# Changing an antibody Fv against a fungal DUF7770 protein

The target is a DUF7770 domain-containing protein from Dichomitus squalens, possibly just one domain of it.

Target sequence: MPVLFVRILVNMILGGRASGETSTQSVPMAHFRILLVLDDSSNSPLSIGLNSVGLVTTTGLTRMHVISRNWTHSAGTTRVLAEQDVHFIPGHALPTVDTVLNLLVGNKRHHYMLHASGSGCRYWTKVVLQDLIRAGYMAPGSDSIVATIKDEIAKANPQILMLADAEGTFF

The binder is an antibody Fv with heavy (HC) and light (LC) variable domains, each numbered sequentially along its own chain.

Starting design: VH: EVQLVQSGAEVKKPGASVKVSCKASGYTFTSDFIYWVRQAPGQGLEWIGEIYPGTGNTNFNEKFKSRATLTVDTSTSTAYLELSSLRSEDTAVYYCARAAPLSYWGQGTLVTVSS VL: DIQMTQSPSSLSASVGDRVTITCKASQNIHKVVAWFQQKPGKAPKGLIRSANTLESGVPSRFSGSGSGTDFTLTISSLQPEDFATYYCQQTFRYPTTFGQGTKVEIK

Backbone model:
Amino acid sequence: MPVLFVRILVNMILGGRASGETSTQSVPMAHFRILLVLDDSSNSPLSIGLNSVGLVTTTGLTRMHVISRNWTHSAGTTRVLAEQDVHFIPGHALPTVDTVLNLLVGNKRHHYMLHASGSGCRYWTKVVLQDLIRAGYMAPGSDSIVATIKDEIAKANPQILMLADAEGTFF
Amino acid sequence: EVQLVQSGAEVKKPGASVKVSCKASGYTFTSDFIYWVRQAPGQGLEWIGEIYPGTGNTNFNEKFKSRATLTVDTSTSTAYLELSSLRSEDTAVYYCARAAPLSYWGQGTLVTVSS
Amino acid sequence: DIQMTQSPSSLSASVGDRVTITCKASQNIHKVVAWFQQKPGKAPKGLIRSANTLESGVPSRFSGSGSGTDFTLTISSLQPEDFATYYCQQTFRYPTTFGQGTKVEIK
Repeated sequence: MPVLFVRILVNMILGGRASGETSTQSVPMAHFRILLVLDDSSNSPLSIGLNSVGLVTTTGLTRMHVISRNWTHSAGTTRVLAEQDVHFIPGHALPTVDTVLNLLVGNKRHHYMLHASGSGCRYWTKVVLQDLIRAGYMAPGSDSIVATIKDEIAKANPQILMLADAEGTFF
Repeated sequence: EVQLVQSGAEVKKPGASVKVSCKASGYTFTSDFIYWVRQAPGQGLEWIGEIYPGTGNTNFNEKFKSRATLTVDTSTSTAYLELSSLRSEDTAVYYCARAAPLSYWGQGTLVTVSS
Repeated sequence: DIQMTQSPSSLSASVGDRVTITCKASQNIHKVVAWFQQKPGKAPKGLIRSANTLESGVPSRFSGSGSGTDFTLTISSLQPEDFATYYCQQTFRYPTTFGQGTKVEIK
């Protein structure tokens, strides 16, 4: 199934880690994730969600969730803070879902620990885009959109705790 | 200024091979796909395949996959198409092009296959 | 493979005419279509990407439209330099494929 484009989706979440202790309960924070958009039509929406989800708060261990969705925008009670589309290079056939997933697994993007600060989803998102750039699917510099989105969210939403940029670790 | 400059015309006999070069300049050669298209006399355009010079990865039209080889030499910023086991229906102009932007094509290389 | 079928195969028109060329895909390709112009003896030139986005330096008289399976290239006021053959191309799936071409002749 060809991927039409990548959508970066940023949701407001309440502060805390996937399991164990919460560091600041009920603090609104921003969580970045990726949709591989397969169909963005209103009558047949389809995407594959890629999300680095915290599992162990003491080590920062995450799990990469890969979930098929019958929507291309977040729904329900989760507030969407930003959506930005990143397009593939024109004149080149689109990568398939399998091509993208094999690239990410081959580069060990499913083995990721957050920084000790608890930050790292923006870095994970940037690295996924960098993999697509290095494979030739996206133009150089397409990963700069992550910093742009962060700055726009922080400006528009002073109530959101925006952790400092921090790099997690791929293992 | 971006340019793709191809090697000169070739005349070949059936069963032979041909290797067409495409020298790129004016951009970072390893950062964009090069694809190959041919056009038989009086006919339309046919995609042969592509190569990403940054990794050497290739994708082919299945029609050509068994006979076509795509390579690059990053030290000279040159892409190559080699087509083996030539037949008369392989007579065409062969083009290289960048994937983006769509406007950068080589000038074409006429390959004539005749006995 | 995805077949791209252009119509008409050829047309004749006068300078100043509105020209419409259509391209039909054998399956849904969303907006993943490019349009090219080719003059005799020359390499093709990209006009439009993503169904409706003009490439840099392309005159505004060229426009593209469509989604799904049906796509259109329009030249709003034909000029003498627009004598050429026009091709659509899909890049949705491998192998990428071209339409058979539409030759535009100016009377």

The site includes the target's Phe88–Leu94 loop, flanked by Pro2, Leu4 and Asp39 on the LC side and Arg134–Tyr137 on the HC side. All structures and binding outcomes here come from computation, and none is a measurement. Each variant is built on the running best and compared with it.

## HC p.Phe33Thr and LC p.His30Leu

Briefly: what do HC p.Phe33Thr and LC p.His30Leu do to binding?

Prediction: They impair it greatly. In the starting design, HC Phe33 (CDR-H1) rests against target His92 and Gly136, and LC His30 (CDR-L1) against target Leu4 and Asp39. The variant has no reliable pose. Threonine offers much less surface than phenylalanine, and leucine is a nonpolar neighbour for an aspartate, so either could be responsible.

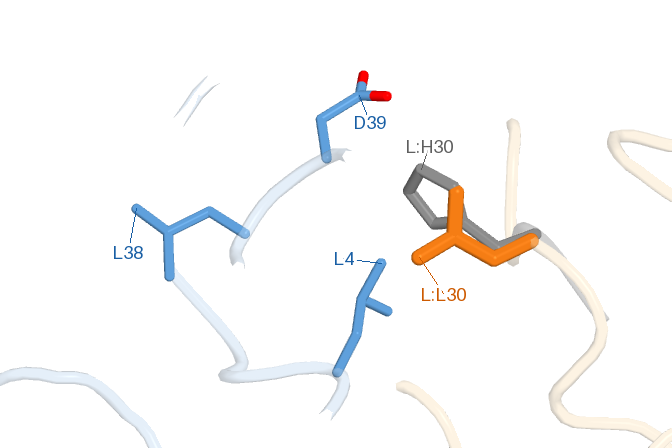
LC p.His30Leu is overlaid on the earlier pose near target Leu4, Leu38 and Asp39, with the old side chain gray, the new one orange and target residues blue. Here and below, any dashes link polar atoms that lie close in one sampled model; the text follows the consensus of the predictions, so the two can differ.

## HC p.Thr55Trp and HC p.Ala100Ile

Would HC p.Thr55Trp with HC p.Ala100Ile be a step backward for this binder?

Prediction: Yes, binding worsens sharply. HC Thr55 (CDR-H2) only grazes target Arg134, while HC Ala100 (CDR-H3) sits against target Pro90. Both replacements add bulk, and the model cannot place the variant with confidence. Crowding is plausible, though its source is unresolved.

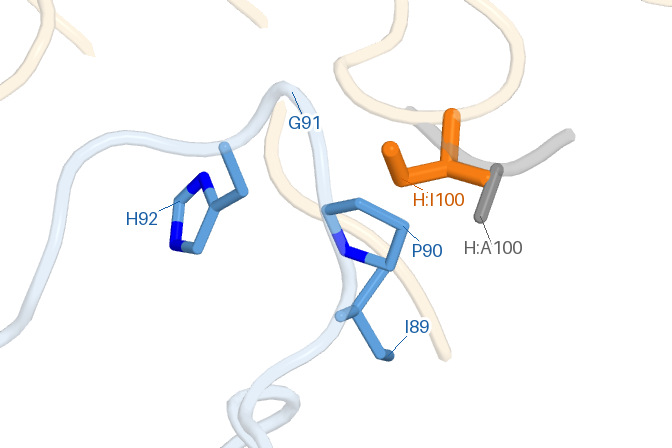
HC p.Ala100Ile is shown with target Ile89, Pro90, Gly91 and His92.

## HC p.Glu50Asn and HC p.Thr55Tyr

Will HC p.Glu50Asn and HC p.Thr55Tyr let the binder engage the target more strongly?

Prediction: No, much less strongly. These CDR-H2 positions start with only slight contact, Glu50 with target His92 and Thr55 with target Arg134. The variant removes a charge and adds a ring, and no dependable pose emerges. Such light contacts do not explain so large a loss.

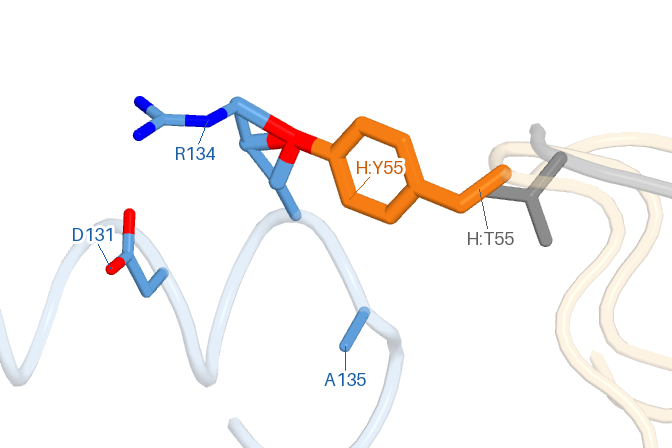
HC p.Thr55Tyr is shown with target Asp131, Arg134 and Ala135.

## LC p.Thr91Ile and LC p.Tyr94Phe

For binding, is LC p.Thr91Ile with LC p.Tyr94Phe an upgrade or a downgrade?

Prediction: A major downgrade. In CDR-L3, Thr91 lies against target Gly91 and His92 and shares a backbone hydrogen bond with target Leu94, while Tyr94 touches target Ala93. Each change removes a hydroxyl, and the pose becomes uncertain. Isoleucine may be too bulky and nonpolar so close to the target's backbone.

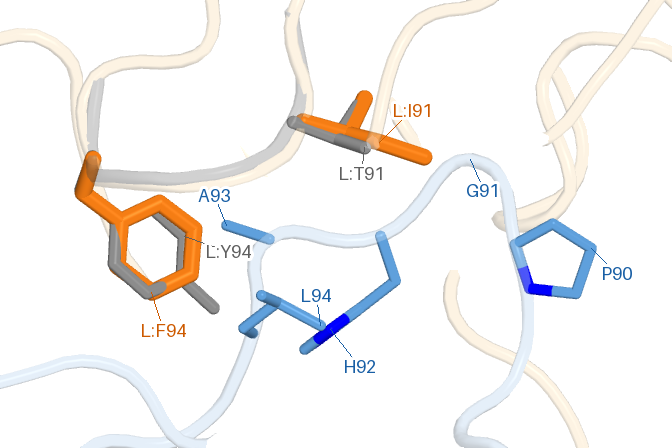
LC p.Thr91Ile and LC p.Tyr94Phe are overlaid on the earlier pose beside target Pro90–Leu94.

## HC p.Leu102Trp and LC p.Thr91Leu

Any binding penalty from HC p.Leu102Trp and LC p.Thr91Leu?

Prediction: Yes, a heavy one. HC Leu102 (CDR-H3) just brushes target Gly91, which LC Thr91 also contacts. With both enlarged, no trustworthy pose remains. Both hydrophobic replacements for LC Thr91 fare badly, suggesting a need for something small and polar, although neither is tested alone.

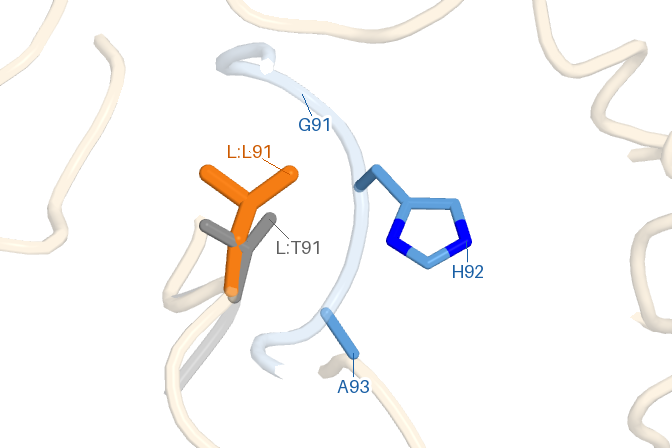
LC p.Thr91Leu is overlaid on the earlier pose beside target Gly91, His92 and Ala93.

## LC p.Val32Arg and LC p.Arg93Ser

What is the expected binding outcome of LC p.Val32Arg with LC p.Arg93Ser?

Prediction: Probably improved binding, and this becomes the running best. Arg32 (CDR-L1) keeps valine's contact with target Leu94 and adds hydrogen bonds to the backbone of target Ile89 and His92. Its long side chain, tipped with hydrogen-bond donors, suits a loop's exposed carbonyls. Ser93 (CDR-L3) only skims target Pro2 and Ala93, whereas arginine lay against Pro2.

Nearby, HC Ala99 gains a backbone hydrogen bond with target Gly91. LC Thr91 leaves target His92 and bonds to the backbone of target Pro90, while the backbone bond with target Leu94 passes from LC Thr91 to LC Phe92. The gain belongs to the pair.

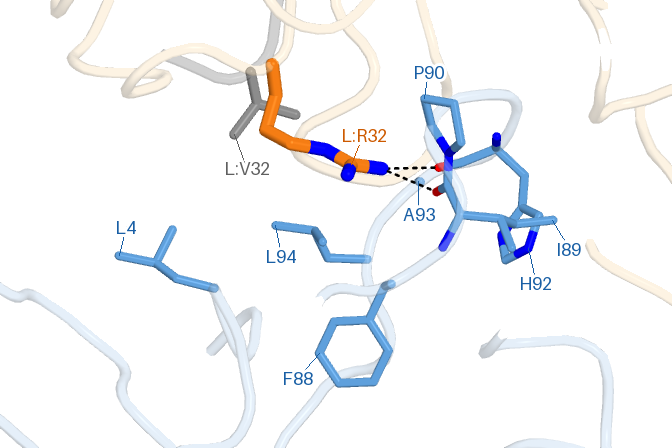
LC p.Val32Arg is shown with target Leu4, Ile89, Pro90, His92 and Leu94.

## HC p.Leu102Gly and LC p.His30Ser

Briefly: how do HC p.Leu102Gly and LC p.His30Ser affect binding?

Prediction: They impair it severely. HC Gly102 makes no lasting target contact, and LC Ser30 loses target Asp39 and scarcely reaches Leu4. The hydrogen bonds from HC Ala99 to target Gly91 and from LC Thr91 to target Pro90 also vanish. Leucine may help shape CDR-H3 despite touching the target so little.

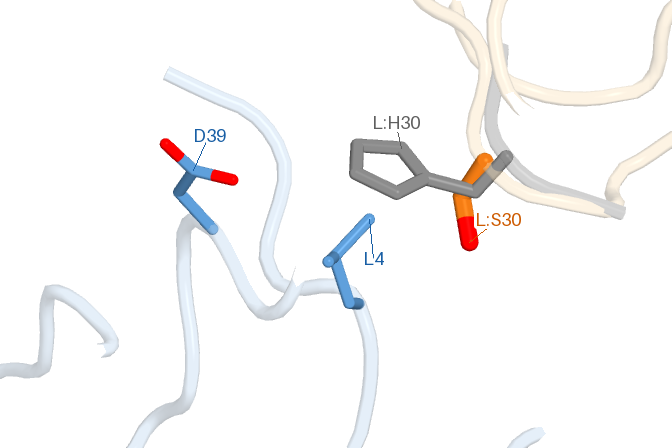
LC p.His30Ser is shown with target Leu4 and Asp39.

## HC p.Phe33Leu and LC p.Arg32Asn

Would HC p.Phe33Leu with LC p.Arg32Asn set this binder back?

Prediction: Yes, a long way, and the pose is no longer reliable. Leucine lacks the flat ring that HC Phe33 lays on target His92 and Gly136. Asparagine can donate hydrogen bonds, but is probably too short to reproduce those of LC Arg32 to target Ile89 and His92.

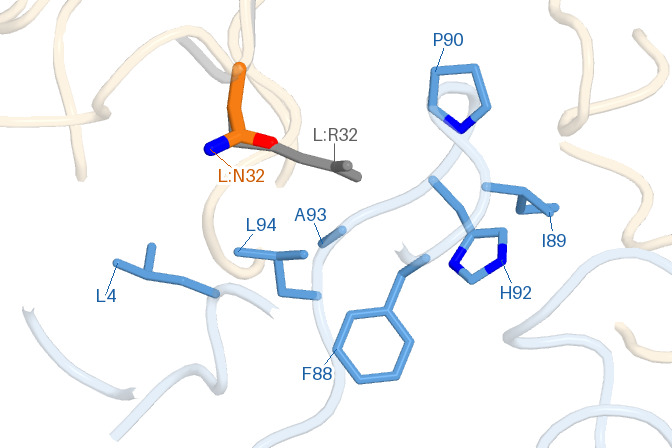
LC p.Arg32Asn is overlaid on the earlier pose near target Ile89, His92 and Leu94.

## HC p.Phe33Gln and LC p.His30Ile

Will HC p.Phe33Gln and LC p.His30Ile strengthen the binder's hold?

Prediction: No, they weaken it greatly, leaving no convincing pose. HC position 33 loses its ring beside target His92 and Gly136, and LC position 30 turns nonpolar beside target Asp39. Rings may matter at both positions, but every replacement so far has come with a second change.

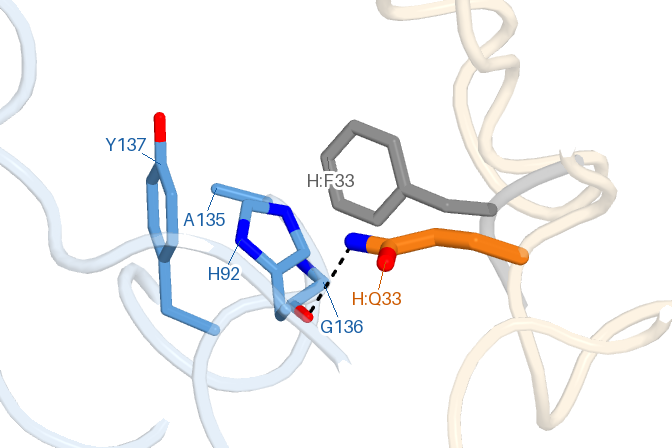
HC p.Phe33Gln is shown with target His92, Ala135, Gly136 and Tyr137.

## LC p.Arg32His and LC p.Ser93Arg

For binding, is LC p.Arg32His with LC p.Ser93Arg an upgrade or a downgrade?

Prediction: A downgrade. LC His32 still touches target Leu94 but makes neither of arginine's backbone hydrogen bonds, and LC Arg93 returns to target Pro2. LC Thr91 gains contact with target Gly91 but loses its bond to Pro90; HC Ala99 loses its bond to target Gly91 and its contact with His92. The Pro2 contact apparently cannot compensate for the lost bonds.

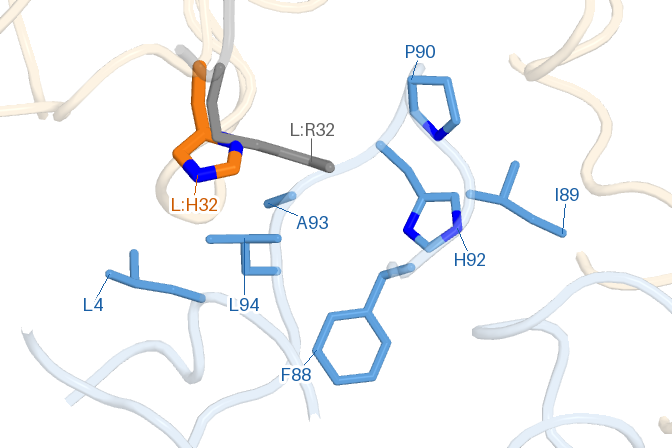
LC p.Arg32His is shown with target Ile89, Pro90, His92 and Leu94.

## HC p.Thr55Pro and LC p.Tyr94Met

Any binding penalty from HC p.Thr55Pro and LC p.Tyr94Met?

Prediction: None, and no bonus either, so the running best stays. HC Pro55 grazes target Arg134 as threonine does, and LC Met94 keeps the contact with target Ala93. HC Glu50 now touches and hydrogen-bonds to target His92, and LC Arg32 bonds to the backbone of target Pro90, but HC Ala99 loses its hold on target Gly91 and His92. Gains and losses seem to cancel.

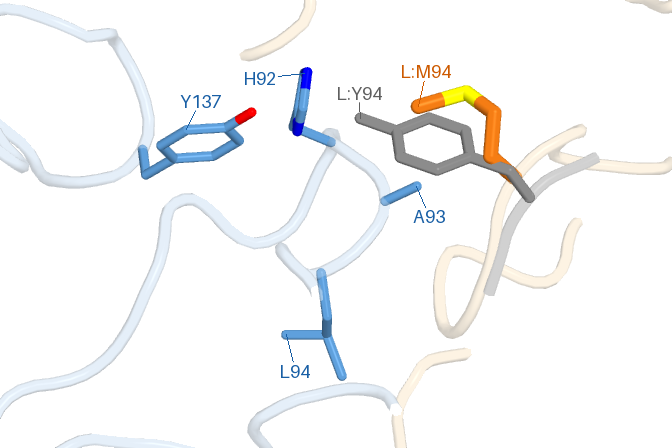
LC p.Tyr94Met is shown with target His92, Ala93, Leu94 and Tyr137.

## HC p.Tyr52Trp and LC p.Phe92Pro

What is the expected binding outcome of HC p.Tyr52Trp with LC p.Phe92Pro?

Prediction: Probably much diminished binding, with no dependable pose. HC Tyr52 (CDR-H2) hydrogen-bonds to the backbone of target Arg134 and covers Ala135 and Gly136; tryptophan is larger and lacks its hydroxyl. LC Phe92 (CDR-L3) nestles among target Pro2, Leu4 and Leu94, sharing a backbone bond with Leu94. Proline removes that aromatic ring and restricts the backbone. Either change could be costly.

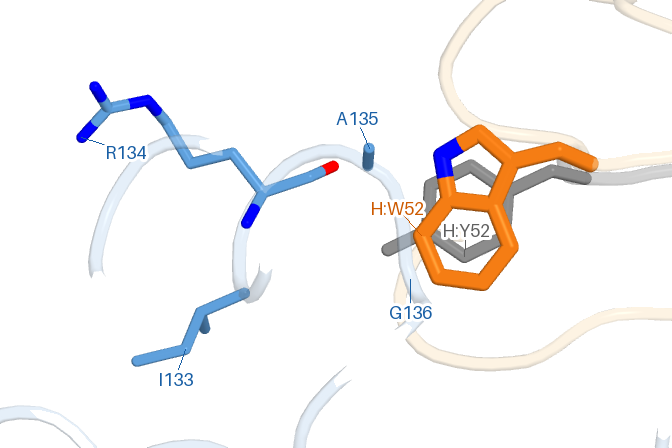
HC p.Tyr52Trp is overlaid on the earlier pose beside target Ile133–Gly136.

## HC p.Glu50Asp and HC p.Ala99Val

Briefly: what do HC p.Glu50Asp and HC p.Ala99Val do to binding?

Prediction: They improve it, and both carry forward. The shorter HC Asp50 hydrogen-bonds to target His92, which glutamate only brushes in the previous best. HC Val99 (CDR-H3) stays against target Gly91, without alanine's backbone bond or His92 contact. LC Tyr94 also gains a bond to target His92, LC Arg32 bonds to the backbone of target Pro90, and LC Thr91 touches target Gly91. Better polar pairing around the histidine may explain the gain.

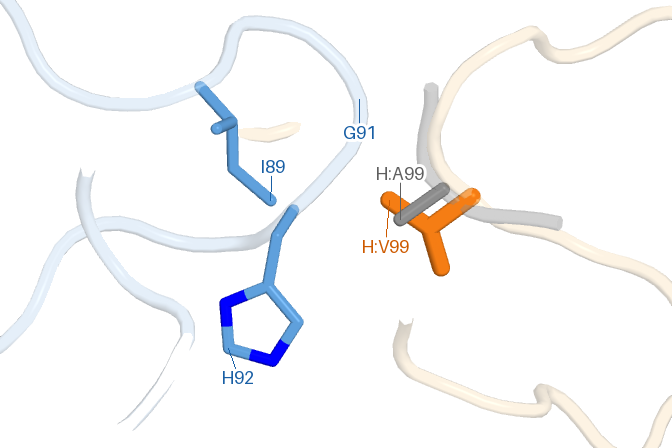
HC p.Ala99Val is shown with target Ile89, Gly91 and His92.

## HC p.Phe33Trp and LC p.Phe92Tyr

Would HC p.Phe33Trp with LC p.Phe92Tyr be a step backward for binding?

Prediction: No, a step forward, giving a new running best. HC Trp33 keeps target His92 and Gly136, extends to Tyr137 and hydrogen-bonds to the Gly136 backbone, as its ring NH allows. LC Tyr92 preserves phenylalanine's contacts with target Pro2, Leu4 and Leu94, and LC His30 settles against target Asp39. The new contacts point to tryptophan, although its effect is not isolated.

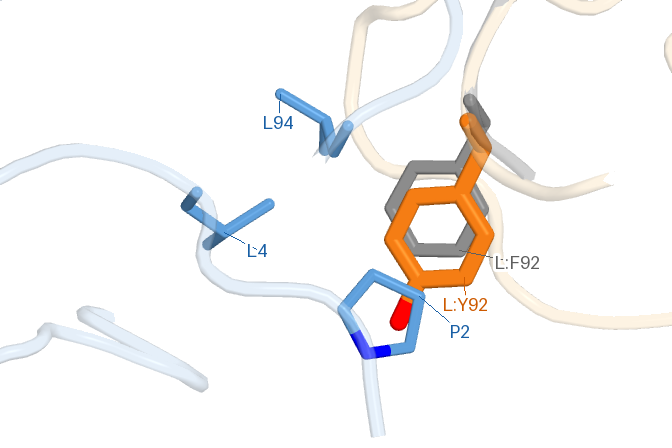
LC p.Phe92Tyr is shown with target Pro2, Leu4 and Leu94.

## HC p.Asp50Glu and HC p.Thr55Leu

Will HC p.Asp50Glu and HC p.Thr55Leu let the binder engage the target more strongly?

Prediction: No, less strongly. HC Glu50 retains the hydrogen bond to target His92 and also presses against it. HC Leu55 rests on target Arg134 and Ala135, where threonine only grazes Arg134. Contact increases, so the contacts do not explain the decline.

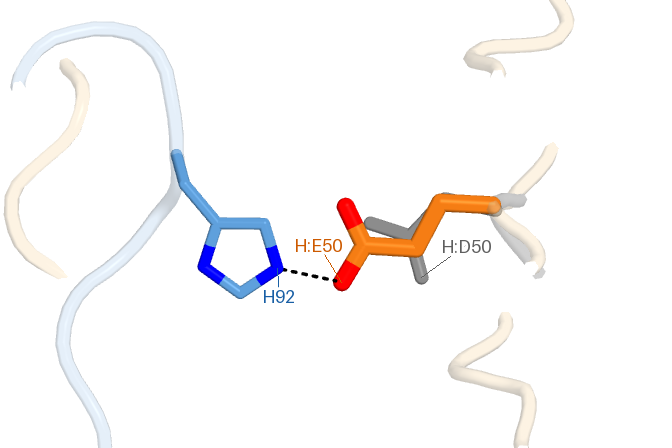
HC p.Asp50Glu is shown with target His92.

## The overall best design

The best design carries HC p.Phe33Trp, p.Glu50Asp and p.Ala99Val with LC p.Val32Arg, p.Phe92Tyr and p.Arg93Ser. It is predicted to bind far better than the start, with a confidently modelled interface.

Final design: VH: EVQLVQSGAEVKKPGASVKVSCKASGYTFTSDWIYWVRQAPGQGLEWIGDIYPGTGNTNFNEKFKSRATLTVDTSTSTAYLELSSLRSEDTAVYYCARVAPLSYWGQGTLVTVSS VL: DIQMTQSPSSLSASVGDRVTITCKASQNIHKRVAWFQQKPGKAPKGLIRSANTLESGVPSRFSGSGSGTDFTLTISSLQPEDFATYYCQQTYSYPTTFGQGTKVEIK

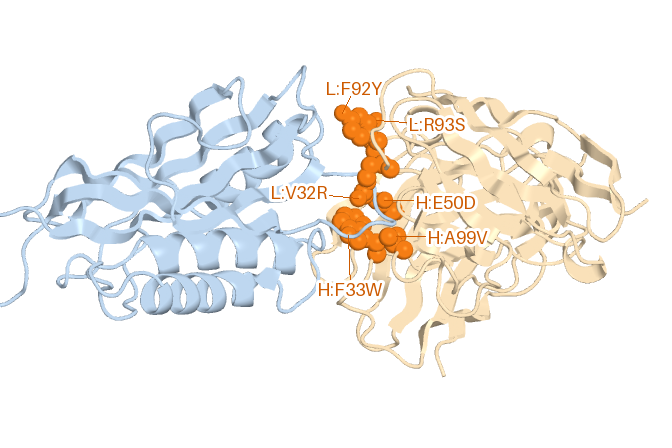
The whole final complex shows the target in pale blue, the binder in pale orange and side chains that differ from the start as orange spheres.

## What this target wants from a binder

The predictions favor hydrogen-bond partners for the target's Ile89–Leu94 loop: a long donor at LC Arg32 and a small hydroxyl at LC Thr91 for its backbone, and HC Asp50 and LC Tyr94 for His92. Compact HC Val99 sits against target Gly91 and His92, and framework LC Arg49 against target Pro90.

They also favor rings on both flanks. HC Trp33 and Tyr52 cover the target's Ala135–Tyr137 stretch, LC Tyr92 meets target Pro2, Leu4 and Leu94, and LC His30 meets target Leu4 and Asp39.

With the caution that every change comes paired, the predictions discourage nonaromatic residues at HC 33 or LC 30, shorter substitutes for LC Arg32, larger hydrophobes at LC 91 and proline at LC 92. They likewise disfavor bulk at HC 55 or 100, and tryptophan or glycine in place of HC Leu102.